# A minibinder against a helix-turn-helix transcriptional regulator

The target was a helix-turn-helix transcriptional regulator from Hyphomicrobiales, or possibly one domain of it.

Target sequence: MLRIIHHWCQQARMLDALPLLAEGRAILSVALDCGYDSPSAFGAVFRRSFGRPPGAYFRPPPVESVDRG

Starting binder: PPLSPEEREERRRAFLRIARPPVIEKARELAGLTLEEAEKFADLNLDSSLSKEQIRARYEQLAREAKSPAARMFILVSLPSKIRLAEKLAAQ

Every structure and outcome below is a model's prediction, and none has been checked by experiment.

1. The first mutant carried R12M, in the binder's first helix, where the arginine lay against target A22. Its interface with the target was predicted to bind worse, so the starting design was kept. Methionine still reached A22, leaving the loss unexplained by the contacts, although the arginine's charge may have suited the nearby acidic E23 of the target.

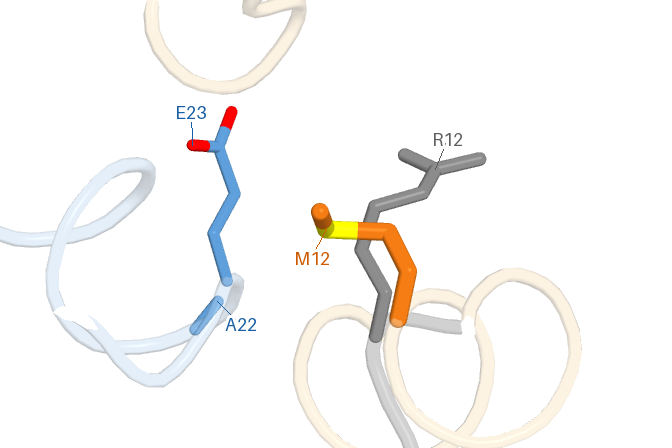
The R12M swap near target A22 and E23, with the old side chain in gray, the new one in orange and target residues in blue. Dashes in these pictures mark polar contacts in a single prediction; the text goes by what most predictions agree on, which may be fewer bonds.

2. P22L replaced a first-helix proline that rested on target F50. The swap made predicted binding stronger, and this became the best design so far. Leucine kept F50 and also reached target Y57, while binder V77 met target I5 and binder Q92 formed a hydrogen bond to target D33. A longer nonpolar side chain probably covered the aromatic pair more fully, and removing proline may also have steadied the helix.

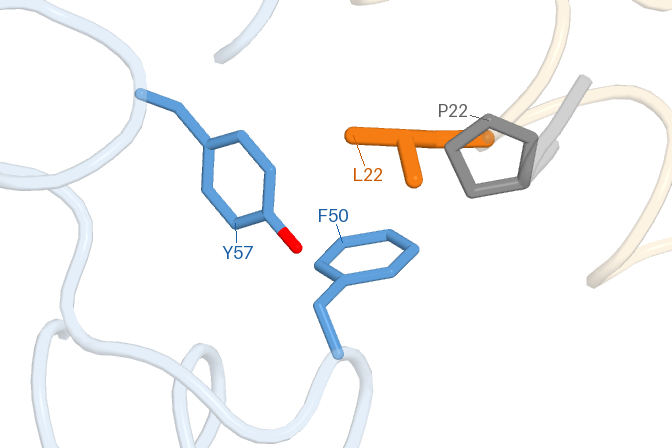
The P22L swap with target F50 and Y57.

3. Q92Y changed the binder's last residue, which had been hydrogen-bonded to target D33. Predicted affinity was compromised, and the swap was dropped. Tyrosine only grazed target R25. Binder K88 gained a salt bridge to D33, but binder V77 lost target I5. The flexible glutamine amide was probably a better partner for the aspartate than a rigid ring.

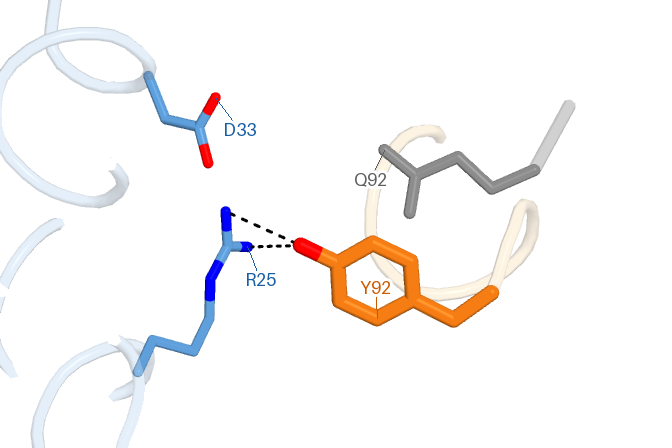
The Q92Y swap with target R25 and D33, the old binder laid onto the new pose.

4. S78G removed a serine side chain in the fourth helix that just brushed target A12. One would have expected this mutant to bind about as tightly as the best design so far, and it was not adopted. Glycine stayed in marginal contact with A12. Binder K82 gained a salt bridge to target D16, while binder L85 lost its contact with that residue. The serine apparently contributed little.

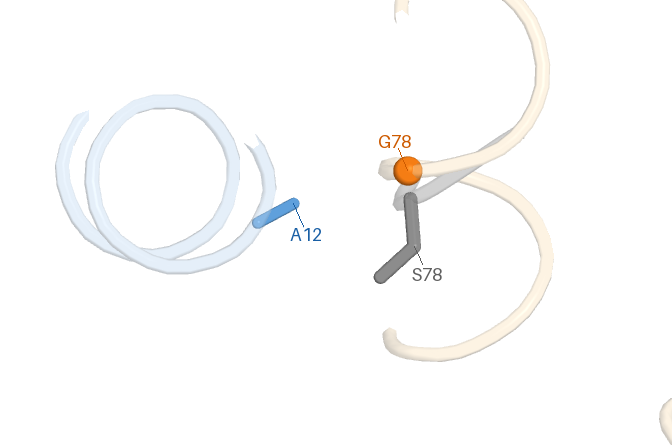
The S78G swap with target A12.

5. L46Y put an aromatic ring in the second helix, where leucine had lain against target L18. The predicted outcome was a large loss of affinity, and leucine stayed. Tyrosine met target P19 instead, and the first helix's contacts were rearranged, with binder R12, F15 and K26 losing target A22, L21 and S49, respectively. The ring probably fitted this nonpolar site poorly enough to disturb how the binder sat.

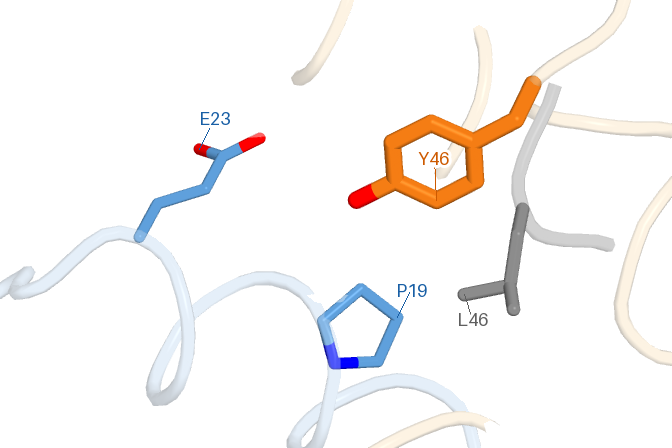
The L46Y swap with target P19 and E23, the old binder laid onto the new pose.

6. F15G removed a first-helix phenylalanine that touched target L18, L21, A22 and F58. The mutant was predicted to bind better, and it became the best design so far, now carrying P22L+F15G. Glycine scarcely touched A22 and F58, and binder R12 lost A22. However, binder I18 and A19 now reached F58, and binder L22 reached target L18. Despite its broad contacts, the ring may have acted as a spacer that kept its neighbors from settling against the target.

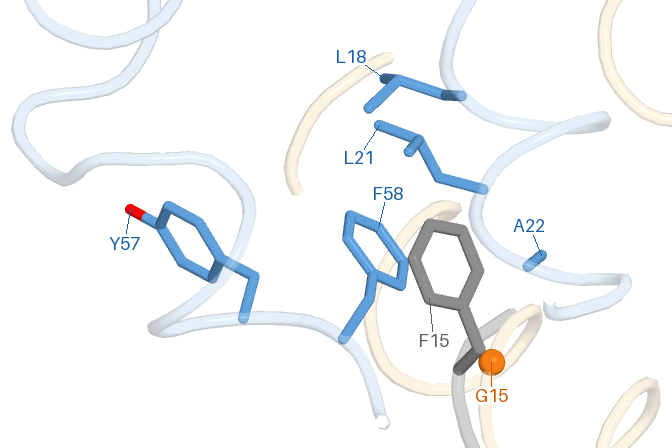
The F15G swap with target L18, L21, A22, Y57 and F58.

7. L85G took away a fourth-helix leucine that lay across target D16, L20 and D33. The swap made predicted binding weaker and was discarded. Glycine held no lasting contact, and binder K88 no longer lay against D33, which also lost its hydrogen bond from binder Q92. A new contact between binder R11 and target P61 did not compensate. The leucine likely both covered L20 and helped hold the binder's end near D33.

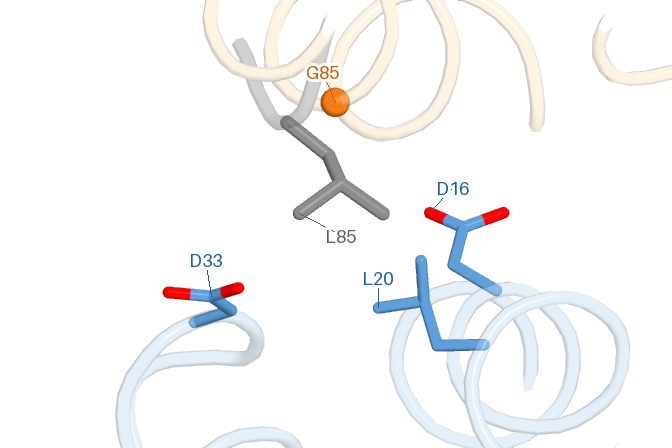
The L85G swap with target D16, L20 and D33.

8. A70M lengthened a fourth-helix alanine at the fringe of target W8. Predicted affinity was essentially unaltered, so alanine was retained. Methionine did make fuller contact with the tryptophan. Binder L30, A31, M73, F74 and V77 already surrounded that ring, which may have left little to gain.

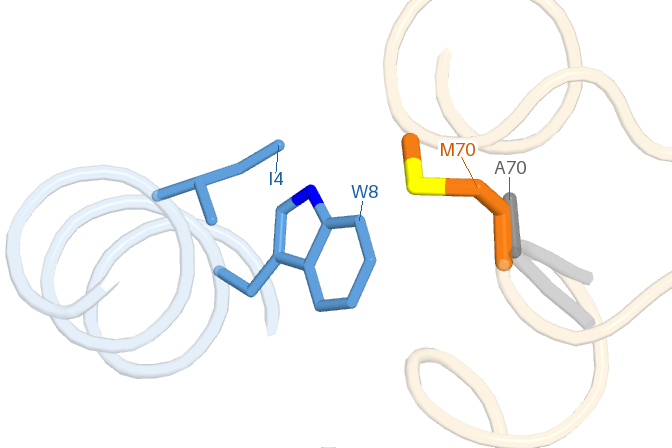
The A70M swap with target I4 and W8.

9. G15T restored a side chain where the binder's glycine lightly touched target A22 and F58. This mutant would have been expected to bind more weakly than the best design so far, and glycine was kept. Threonine contacted both residues, but binder I18 and A19 lost F58, and binder L22 lost target L18. These were the very contacts that had appeared with F15G, suggesting that even a modest branched side chain got in its neighbors' way.

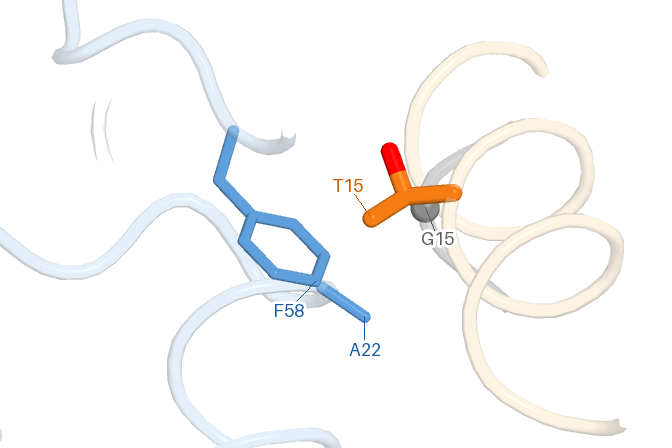
The G15T swap with target A22 and F58.

10. F74V shrank a fourth-helix phenylalanine that leaned on target W8. The prediction was a large loss of affinity, and the swap was rejected. Valine still touched W8, which gained hydrogen bonds to the backbone at binder position 74 and to binder S78. Yet W8 lost binder M73 and its hydrogen bond to the backbone of binder L30, and binder F41 shifted from target L15 to W8. The phenylalanine had probably shaped a pocket that held the tryptophan in a favorable position.

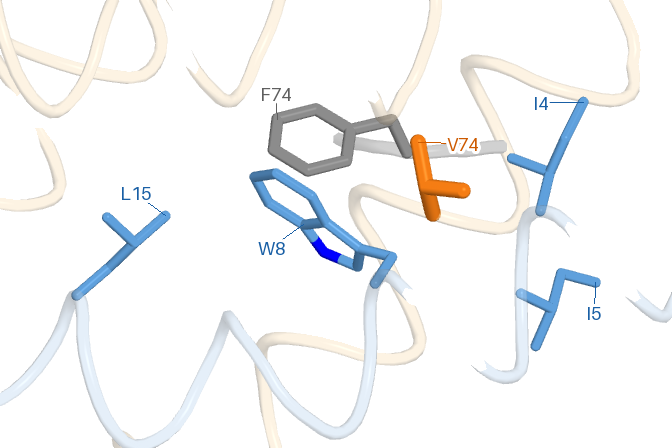
The F74V swap with target I4, I5, W8 and L15.

11. L46Q placed a polar residue where the binder's leucine now touched both target L18 and P19. The resulting interface was predicted to bind worse, and leucine again stayed. Glutamine kept only P19. Other binder residues picked up L18, but binder F41 and N45 lost target L15, and binder S48 lost a hydrogen bond to target E23. Since tyrosine had also given up L18, the site seemed to need both leucine's shape and its nonpolar character.

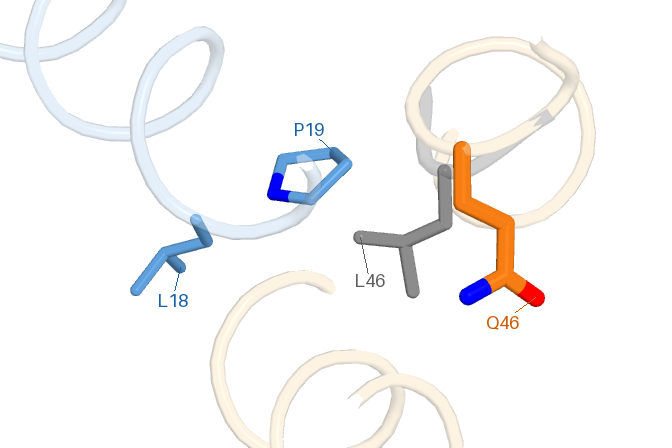
The L46Q swap with target L18 and P19.

12. A31F enlarged an alanine in the first helix that sat against target W8. The swap made predicted binding much weaker and was not carried forward. Phenylalanine touched W8 and also target Q11, but binder L30 no longer nestled against the tryptophan. The added ring likely crowded a pocket that alanine had left the right size.

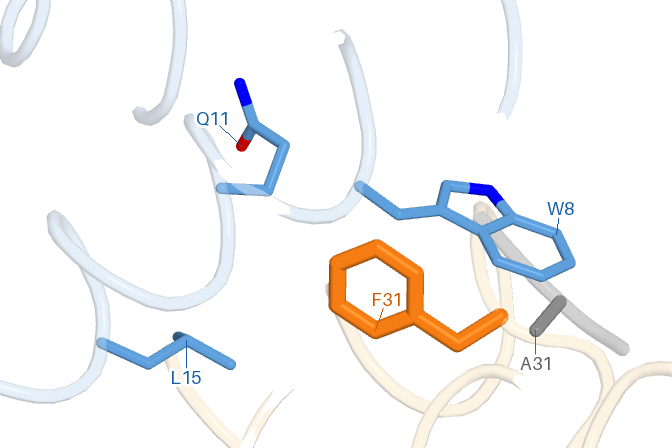
The A31F swap with target W8, Q11 and L15.

13. R11Q replaced a first-helix arginine that touched target G24 and formed a hydrogen bond to the backbone of target P60. Predicted affinity was about the same, and arginine was retained. Glutamine made only glancing contacts with target A22, E23, G24, P60 and P61. The lost hydrogen bond was probably worth little, since water competes readily for such bonds on exposed loops.

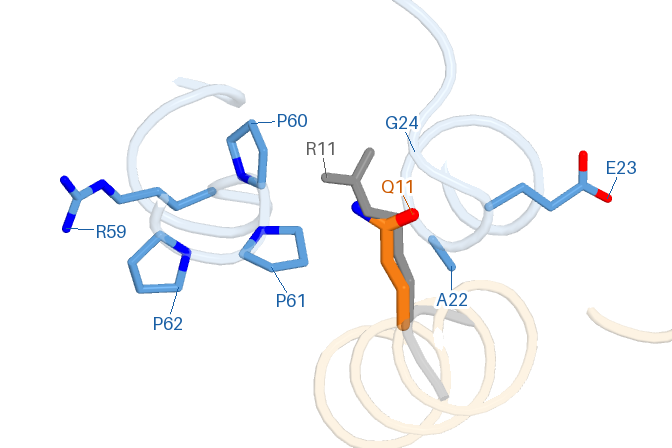
The R11Q swap with target A22, E23, G24, R59, P60, P61 and P62.

14. A70I introduced a branched side chain where the binder's alanine skimmed target W8. One would have expected binding about as tight as in the best design so far, which was left unchanged. Like methionine, isoleucine lay against W8 without evident benefit, suggesting that this edge of the pocket had room for bulk but no need of it.

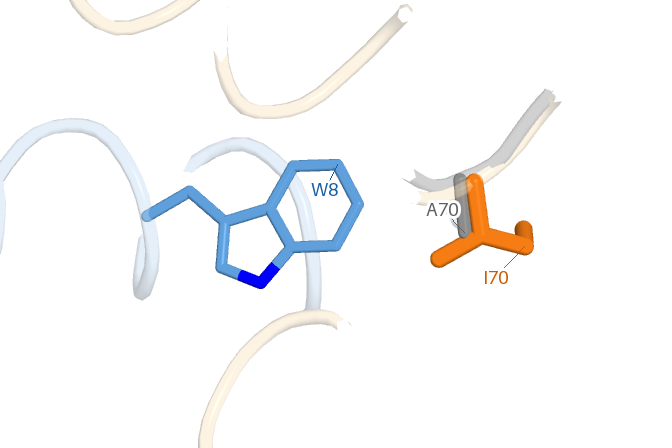
The A70I swap with target W8.

15. K82Y exchanged a fourth-helix lysine that was in slight contact with target D16 and P19. A large loss of affinity was predicted, and lysine stayed. Tyrosine only brushed D16, and binder N45 lost target L15. These small changes did not explain so large an effect, though losing a positive charge near D16 may have contributed.

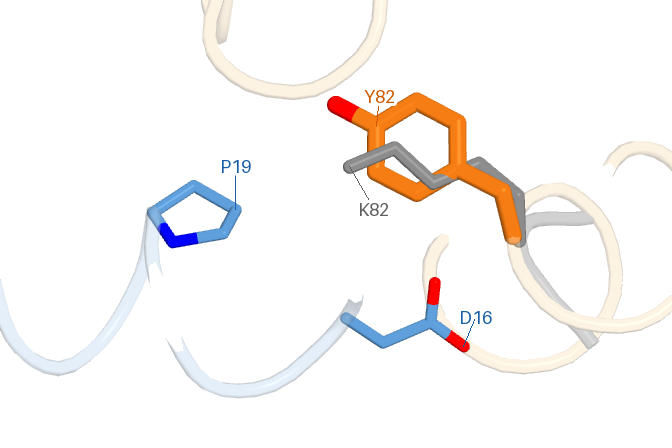
The K82Y swap with target D16 and P19.

16. L85E put an acidic residue in place of the binder leucine spanning target D16, L20 and D33. The mutant was predicted to bind worse and was set aside. Glutamate made only faint contact with these residues, and binder K88 and Q92 lost the same contacts with D33 as in L85G. The shared pattern pointed to the missing nonpolar bulk, with repulsion from the aspartates a possible further cost.

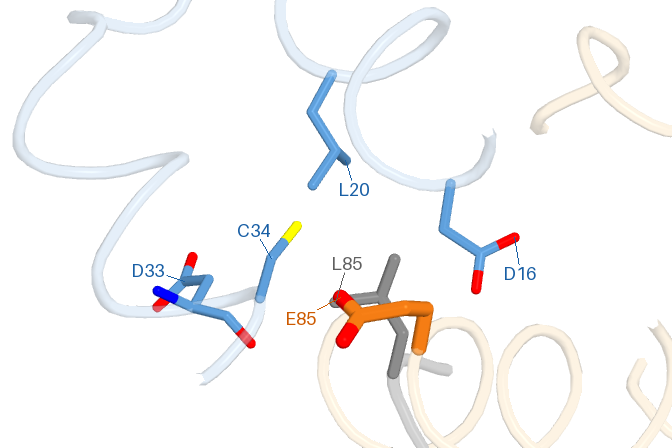
The L85E swap with target D16, L20, D33 and C34.

The best design overall carried P22L+F15G. It was predicted to bind far better than the starting design, with a confidently modelled interface.

Final binder: PPLSPEEREERRRAGLRIARPLVIEKARELAGLTLEEAEKFADLNLDSSLSKEQIRARYEQLAREAKSPAARMFILVSLPSKIRLAEKLAAQ

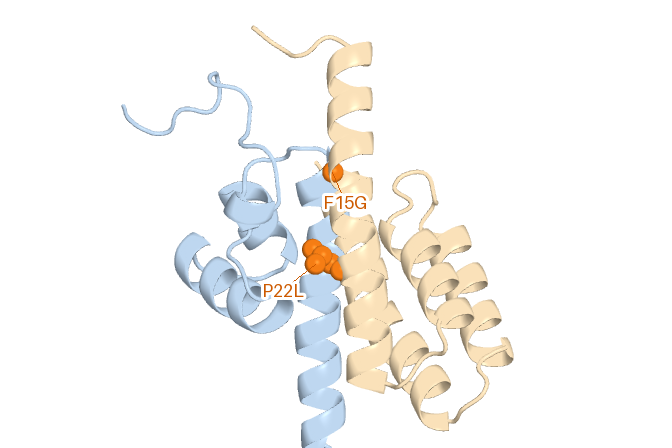
The whole final complex, with the target in pale blue, the binder in pale orange and the side chains that differ from the start as orange spheres.

The predictions favored a binder that fitted the target's nonpolar surfaces without crowding them. Around target W8, they favored a large aromatic residue at binder position 74 and a small one at 31, alongside binder L30, M73 and V77. Against target L18, F50, Y57 and F58, they favored leucine at binder position 22 and glycine at 15, which appeared to let binder I18 and A19 draw close. Leucine was also preferred at binder position 46, against target L18 and P19, and at 85, over target L20.

Near the target's acidic residues, the predictions favored keeping binder R12, K82 and Q92, though the reasons were less certain. Binder positions 11, 70 and 78 tolerated the swaps tried but offered no gain. The changes to avoid were added bulk at binder positions 15 and 31, a smaller residue at 74, tyrosine at 46, 82 or 92, and a polar residue or glycine where leucine covered a nonpolar patch.